# Designing a nanobody against a phage protein

Our target was a phage protein, or possibly one domain of it.

Target sequence: MKIKIEKEMNLPELIQWAWDNPKLSGNKRFYSNDVERNCCVTFDVDSILCNVTGYVSINDKFTVQEEI

Starting nanobody, 122 residues: QVQLQESGGGLVQAGGSLRLSCAASGTIFIINIMGWYRQAPGKEREFVATINTDGSAKYADSVKGRFTISRDNAKNTVYLQMNSLKPEDTAVYYCAVLAIVRDPGGSLYNYWGQGTQVTVSS

Predicted starting complex, target first:
């Protein structure tokens, strides 16, 4: 049985999560929970360097889904 | 806002070793990931190695067992120890960092160095 949960993360936590979960993070867009900022982060599948659309800051929060 | 200074490249015979260094300076809050990429003439830039703040590392298959990445967080410096060098390792090696800078709000950026040439002769 698979259960999806949501976790809210700040930017350093998101980067660490992407490092630890490359199959889940690669080529996905992670948007700030503040919809008015209209900014997102993506991660390279292999090297975990990221690309930023707009300005993403340490104060932004992101919601990721995990399966248990 | 962040400057990267690479050093340590040069000419070496096959089987030899080189150690690359890249120091980051500027208005840095956190450098989350540091790494090395390389580009040979006429080829696309390729991933070599990256290292997280906790010291865990990832390597391209072509360099595993021969190259070792490390970092000194106090100096904001990343190193690449390259052993058992082969002519196919000949390339310009680029330092790259993923960093949060000290601007209002602490923004995230990628930064790239200017590159340092490594030439491995047979």
């Amino acid at each position: 049985m698979k259960i999806k949960i949501e976790k809210e993360m700040n930017l350093p936590e998101l980067i660490q999560w992407a490092w630890d979960n490359p199959k889940l993070s690669g080529n996905k867009r992670f948007y700030s929970n503040d919809v008015e900022r209209n900014c997102c982060v993506t991660f390279d599948v292999d090297s975990i360097l990221c690309n930023v659309t707009g300005y993403v800051s340490i104060n932004d929060k992101f919601t990721v889904q995990e399966e248990i | 806002q962040v400057q990267l200074q690479e050093s340590g490249g040069g000419l070496v015979q096959a089987g030899g070793s080189l150690r690359l260094s890249c120091a980051a300076s500027g208005t840095i809050f956190i450098i989350n990931i540091m790494g090395w990429y390389r580009q040979a003439p006429g080829k696309e830039r390729e991933f070599v190695a990256t290292i997280n703040t906790d010291g865990s590392a990832k390597y391209a298959d072509s360099v595993k067992g021969r190259f070792t990445i490390s970092r000194d967080n106090a100096k904001n410096t990343v190193y690449l120890q390259m052993n058992s060098l082969k002519p196919e390792d000949t390339a310009v090696y680029y330092c790259a960092v993923l960093a949060i800078v000290r601007d209002p709000g602490g923004s995230l950026y990628n930064y790239w160095g200017q590159g340092t040439q490594v030439t491995v002769s047979s």

Both chains are numbered sequentially, without an antibody numbering scheme. The site on the target combined a helical face, including L11, P12, I15, Q16 and W19, with strands and loops spanning I48 to I58. Every structure and binding effect came from a model's predictions rather than from experiment.

Each step substituted residues in the nanobody and was compared with the current lead, the best design up to then.

## 1. D54E

We began in CDR2, where D54 grazed the target's Q16. The variant was about as good a predicted binder, so the starting design stayed. E54 found no stable partner, and the nanobody's N52 lost its hydrogen bond to Q16 at little apparent cost.

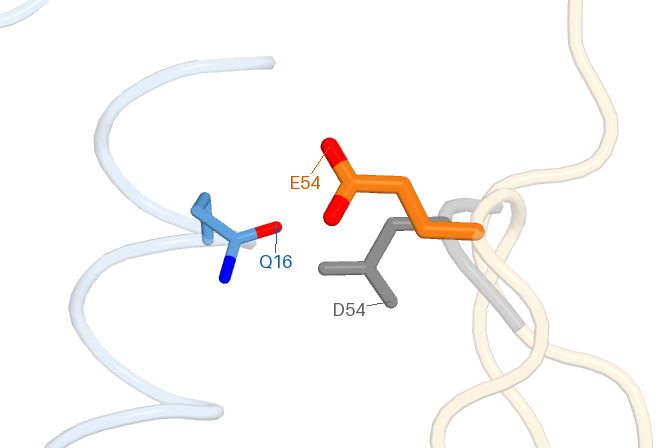
D54E beside target Q16, with the old side chain gray, the new one orange and target residues blue. These views use one predicted model apiece and draw its polar contacts as dashes; a bond that most other predictions lack is treated as absent in the text.

## 2. N32D+L98V

N32 in CDR1 rested on the target's I15, while L98 in CDR3 met both I15 and C50. Changing the pair gave a poorer predicted binder with no reliable pose. A charge beside a hydrophobic patch or valine's shorter reach could have been responsible.

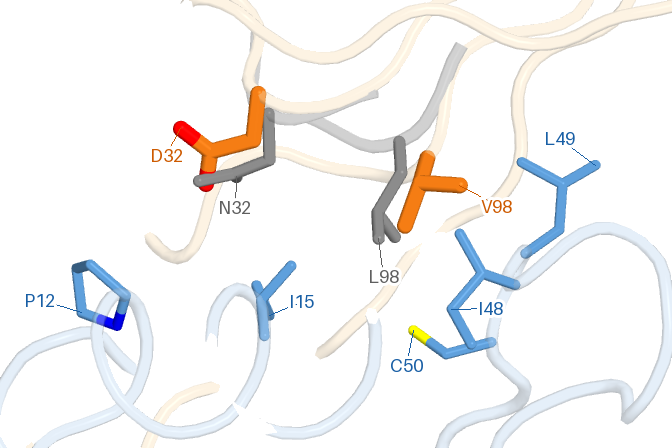
N32D+L98V overlaid on the earlier pose, near target I15 and C50.

## 3. S56L+I100L

S56 in CDR2 hydrogen-bonded to the target's W19, and I100 in CDR3 lay against L11 and P12. This variant was a poorer predicted binder. The model could not place it confidently, and the two effects could not be separated.

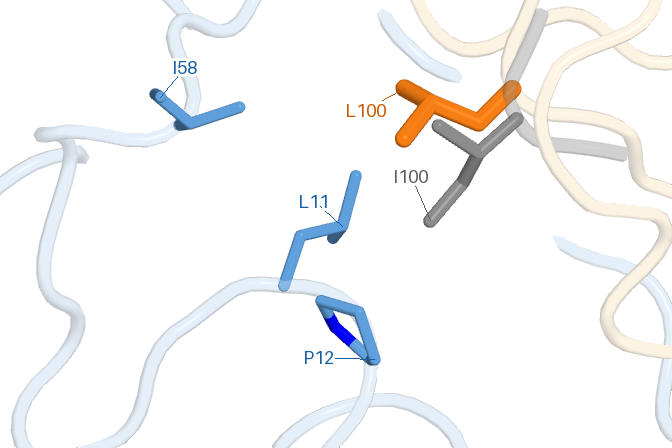
I100L with target L11, P12 and I58.

## 4. N110K

Late in CDR3, N110 leaned on the target's C50 and hydrogen-bonded to its backbone. Lysine made the nanobody a poorer predicted binder. Its pose was uncertain, leaving no contacts to explain why.

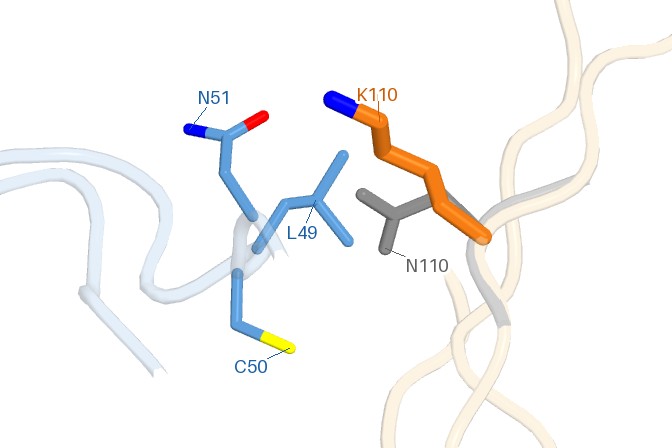
N110K superimposed on the earlier pose, with target L49, C50 and N51.

## 5. A57N

A57 in CDR2 only brushed the target's W19. The result was a poorer predicted binder, without a dependable pose. A larger side chain may have disturbed the loop.

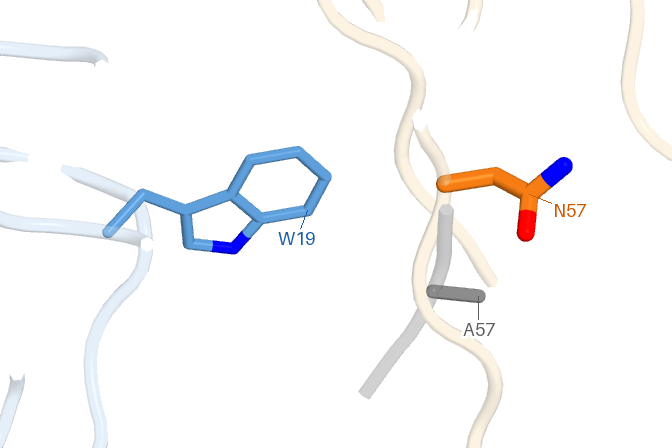
A57N near target W19.

## 6. I51F

I51, also in CDR2, had just a glancing contact with the target's W19. With phenylalanine we got a poorer predicted binder that could not be placed reliably. This position usually faces a nanobody's core, where a ring might fit badly.

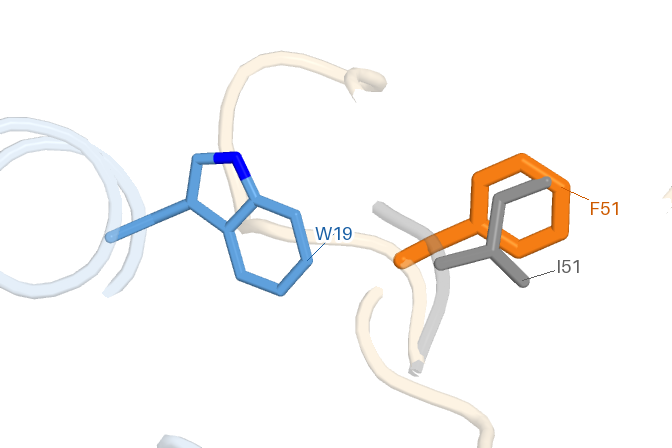
I51F laid over the earlier pose, near target W19.

## 7. I100L+G105A

In CDR3, I100 contacted the target's L11 and P12, while the backbone of G105 hydrogen-bonded to S57 and I58. The combination was a poorer predicted binder with an unresolved pose. I100L had now appeared in two setbacks, making it a suspect, though never on its own.

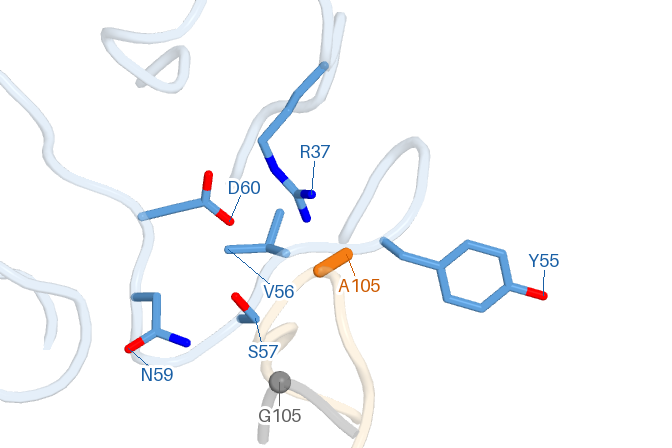
G105A overlaid on the earlier pose, near target Y55, V56 and S57.

## 8. I51W

We returned to I51 and its faint contact with the target's W19. Tryptophan yielded a poorer predicted binder, again with no trustworthy pose. Both aromatic replacements suggested little room for bulk here.

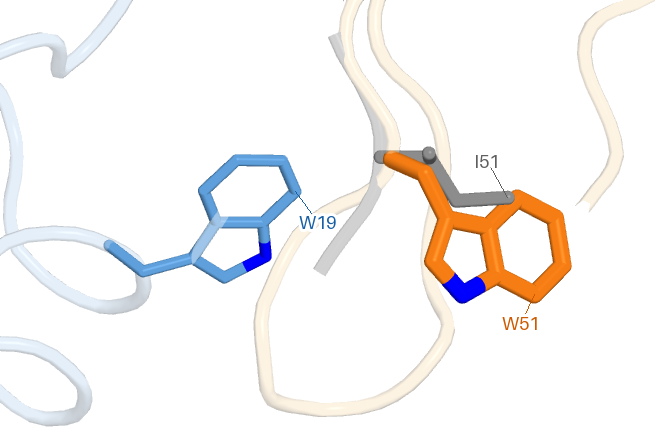
I51W superimposed on the earlier pose, near target W19.

## 9. S56K+S107G

S56 hydrogen-bonded to the target's W19, whereas S107 in CDR3 skimmed V56 and S57. This variant was a better predicted binder and became the current lead. K56 only grazed W19, but the backbone of G107 formed a hydrogen bond to the target's Y55. Glycine may have let the loop settle closer, although the gain belonged to the pair.

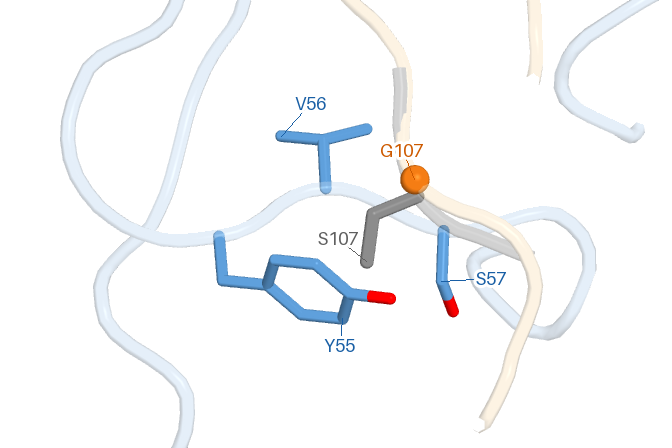
S107G with target Y55, V56 and S57.

## 10. N110K

In the new lead, N110 still hydrogen-bonded to the backbone of the target's C50. Here lysine produced a much poorer predicted binder. Without a credible pose, the cause stayed unknown.

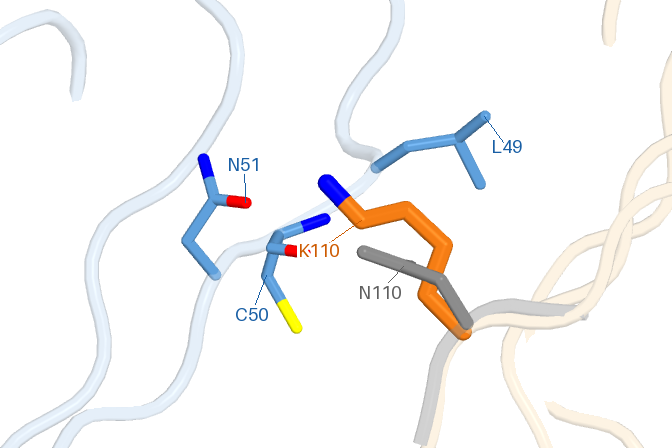
N110K laid over the earlier pose, with target L49, C50 and N51.

## 11. T50A

T50 in CDR2 sat against the target's W19 and S47. Trimming it gave a better predicted binder, which we carried forward. A50 kept W19 and met the target's I48, as did the nanobody's framework F47, while framework Y37 left S47. The smaller, nonpolar side chain probably let I48 nestle against the nanobody.

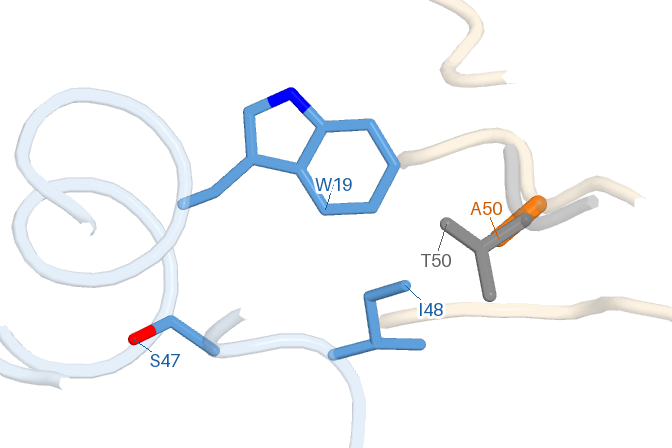
T50A with target W19, S47 and I48.

## 12. A57W+I100M

A57 was marginal to the target's W19, and I100 now touched L11, P12 and I58. The double variant was a poorer predicted binder. W57 still only brushed W19 and M100 kept the same three partners, so the contacts did not explain the decline.

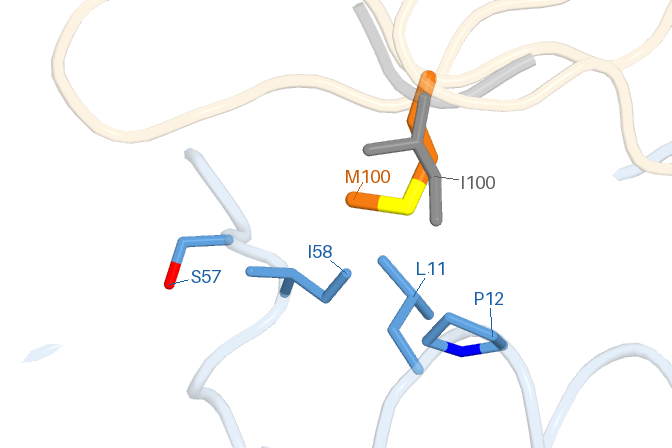
I100M with target L11, P12 and I58.

## 13. G107T

G107 hydrogen-bonded through its backbone to the target's Y55. Threonine left us with a poorer predicted binder. T107 merely skimmed Y55 and V56, and the nanobody's G106 also lost its bond to Y55. A branched side chain likely obstructed the close approach that glycine allowed.

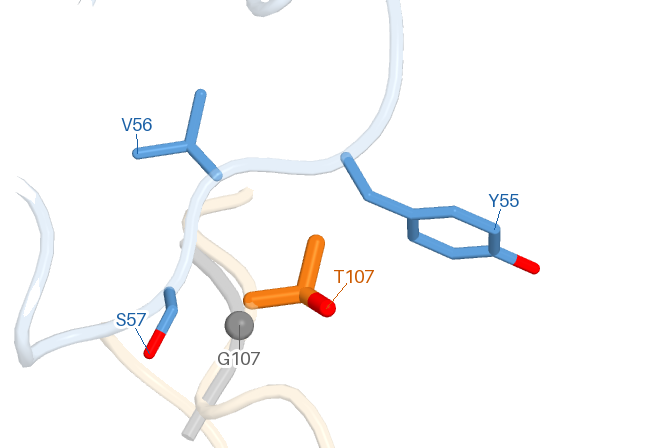
G107T with target Y55, V56 and S57.

## 14. G105Q

The backbone of G105 hydrogen-bonded to the target's S57. Glutamine gave a comparable predicted binder, and the lead was unchanged. Q105 kept that bond and added packing against Y55. Apparently the backbone did the useful work, with room to spare for a side chain.

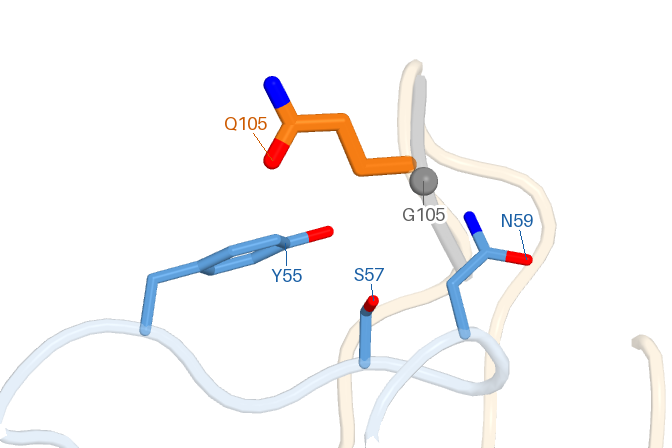
G105Q with target Y55, S57 and N59.

## 15. N52T

N52 in CDR2 lay against the target's W19. The threonine variant proved a poorer predicted binder. T52 retained W19, and the nanobody's Y37 even gained hydrogen bonds to the target's S47 and the backbone of I48. These contacts did not account for the loss.

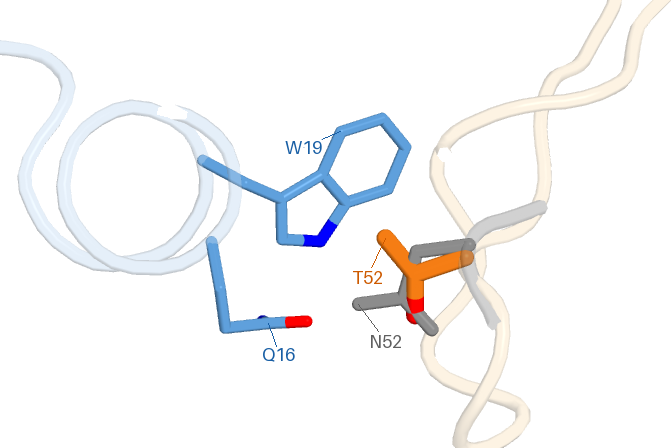
N52T with target Q16 and W19.

## 16. N110K

N110 now rested on the target's L49 while hydrogen-bonding to the backbone of C50. This time the variant was a better predicted binder and took over as the current lead. K110 kept both contacts and added a hydrogen bond to the target's N51, and the nanobody's I33 shifted from I48 to L49. Only T50A distinguished this background from that of step 10, so alanine may have seated the nanobody where lysine's reach became useful.

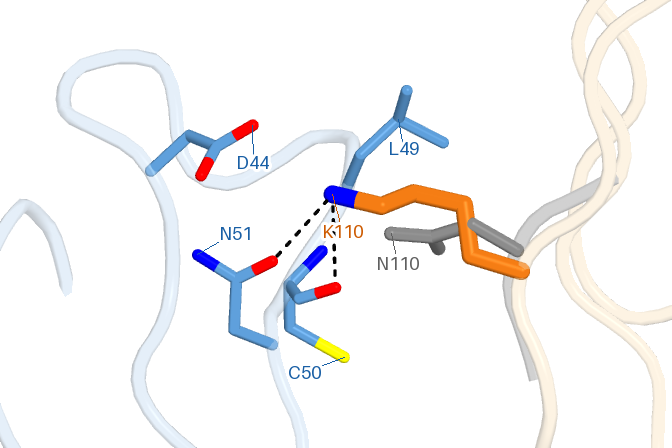
N110K with target L49, C50 and N51.

## 17. I33V+D103F

I33 in CDR1 bridged the target's I15, W19 and L49, while D103 in CDR3 lay against Y55 and hydrogen-bonded to it. Together the substitutions made a poorer predicted binder. V33 kept only W19, and F103 had no lasting partner. The nanobody's A50 also lost I48, and K110 its bond to C50. Shorter hydrophobic reach, the missing polar contact, or both could have mattered.

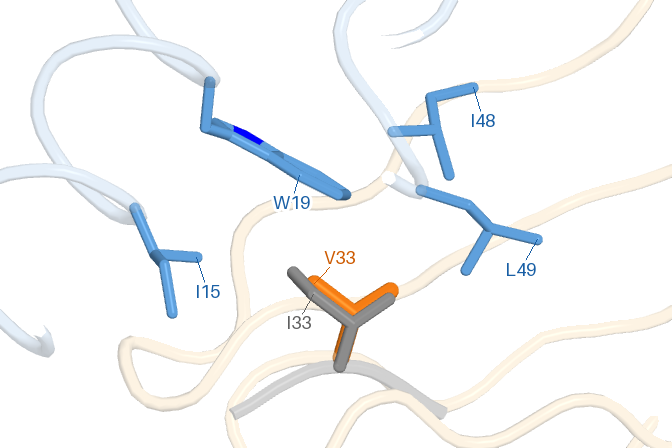
I33V with target I15, W19, I48 and L49.

## 18. N52S

In this lead, N52 both contacted the target's W19 and hydrogen-bonded to Q16. With serine, the nanobody was a much poorer predicted binder. S52 kept W19 but not Q16; the nanobody's I33 lost L49, while L108 gained packing on V56. Since threonine had hurt even in a lead lacking the Q16 bond, asparagine's shape probably mattered too.

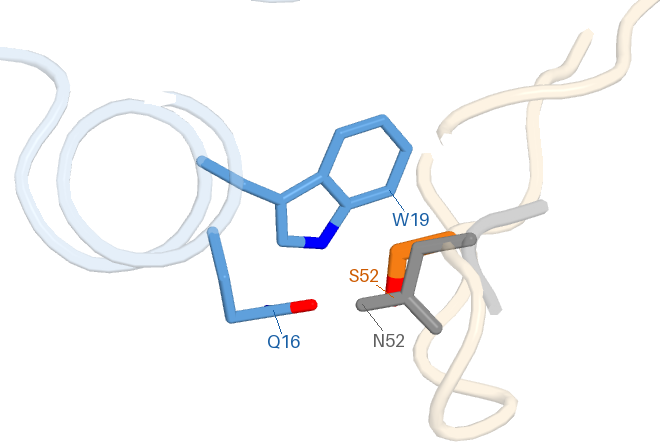
N52S with target Q16 and W19.

## 19. D54N+Y109H

D54 lightly touched the target's Q16, as Y109 in CDR3 did Y55. The variant was neither a better nor a poorer predicted binder, and the lead stood. N54 hydrogen-bonded to Q16, while H109 made no persistent contact. The nanobody's A50, I100 and D103 lost packing on the target's I48, I58 and Y55, respectively, perhaps offsetting the new bond.

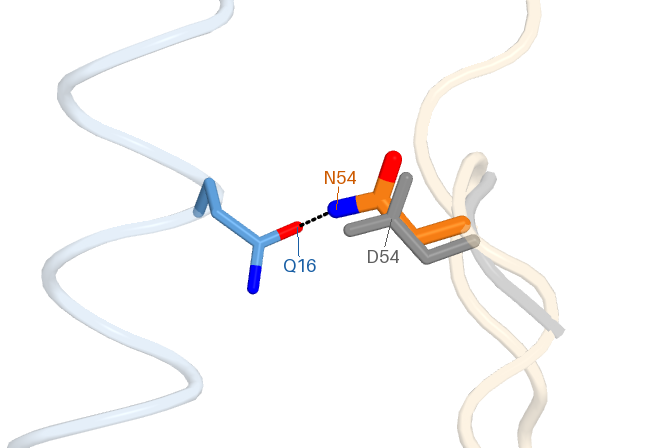
D54N beside target Q16.

## The overall best design

The best design came from step 16 and carried T50A+S56K+S107G+N110K. It was a far better predicted binder than the start, with a confidently modelled interface.

Final sequence: QVQLQESGGGLVQAGGSLRLSCAASGTIFIINIMGWYRQAPGKEREFVAAINTDGKAKYADSVKGRFTISRDNAKNTVYLQMNSLKPEDTAVYYCAVLAIVRDPGGGLYKYWGQGTQVTVSS

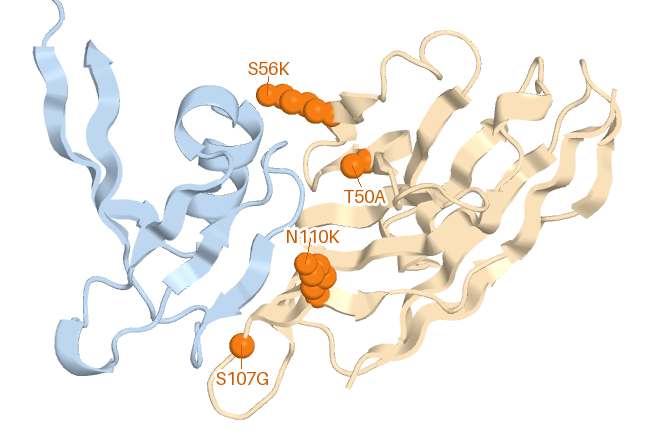
The final complex, with the target pale blue, the nanobody pale orange and side chains that differ from the start as orange spheres.

## What this target wants

The predictions favored hydrophobic cover for the target's L11, P12, I15 and W19, supplied by the nanobody's I33, L98, I100 and L108. The nanobody's framework F47, Y37 and W112 extended that cover to the target's I48 and L49. Around the target's W19, they favored a small side chain at nanobody position 50 and asparagine at 52, with K58 bonding to the backbone of W19.

Along the target's Y55 to I58, the models relied on backbone hydrogen bonds from nanobody residues 105 to 108, supported by D103. Glycine suited 107, whereas 105 tolerated glutamine. Lysine at 110, reaching the target's N51, was favored only once A50 was present, and K56 was never tested apart from G107.

In the nanobody, the predictions argued against aromatics at 51, serine or threonine at 52, threonine at 107 and asparagine at 57. Changes at 32, 33, 98, 100 and 103 also fared poorly, but only in pairs, so their individual costs remained uncertain.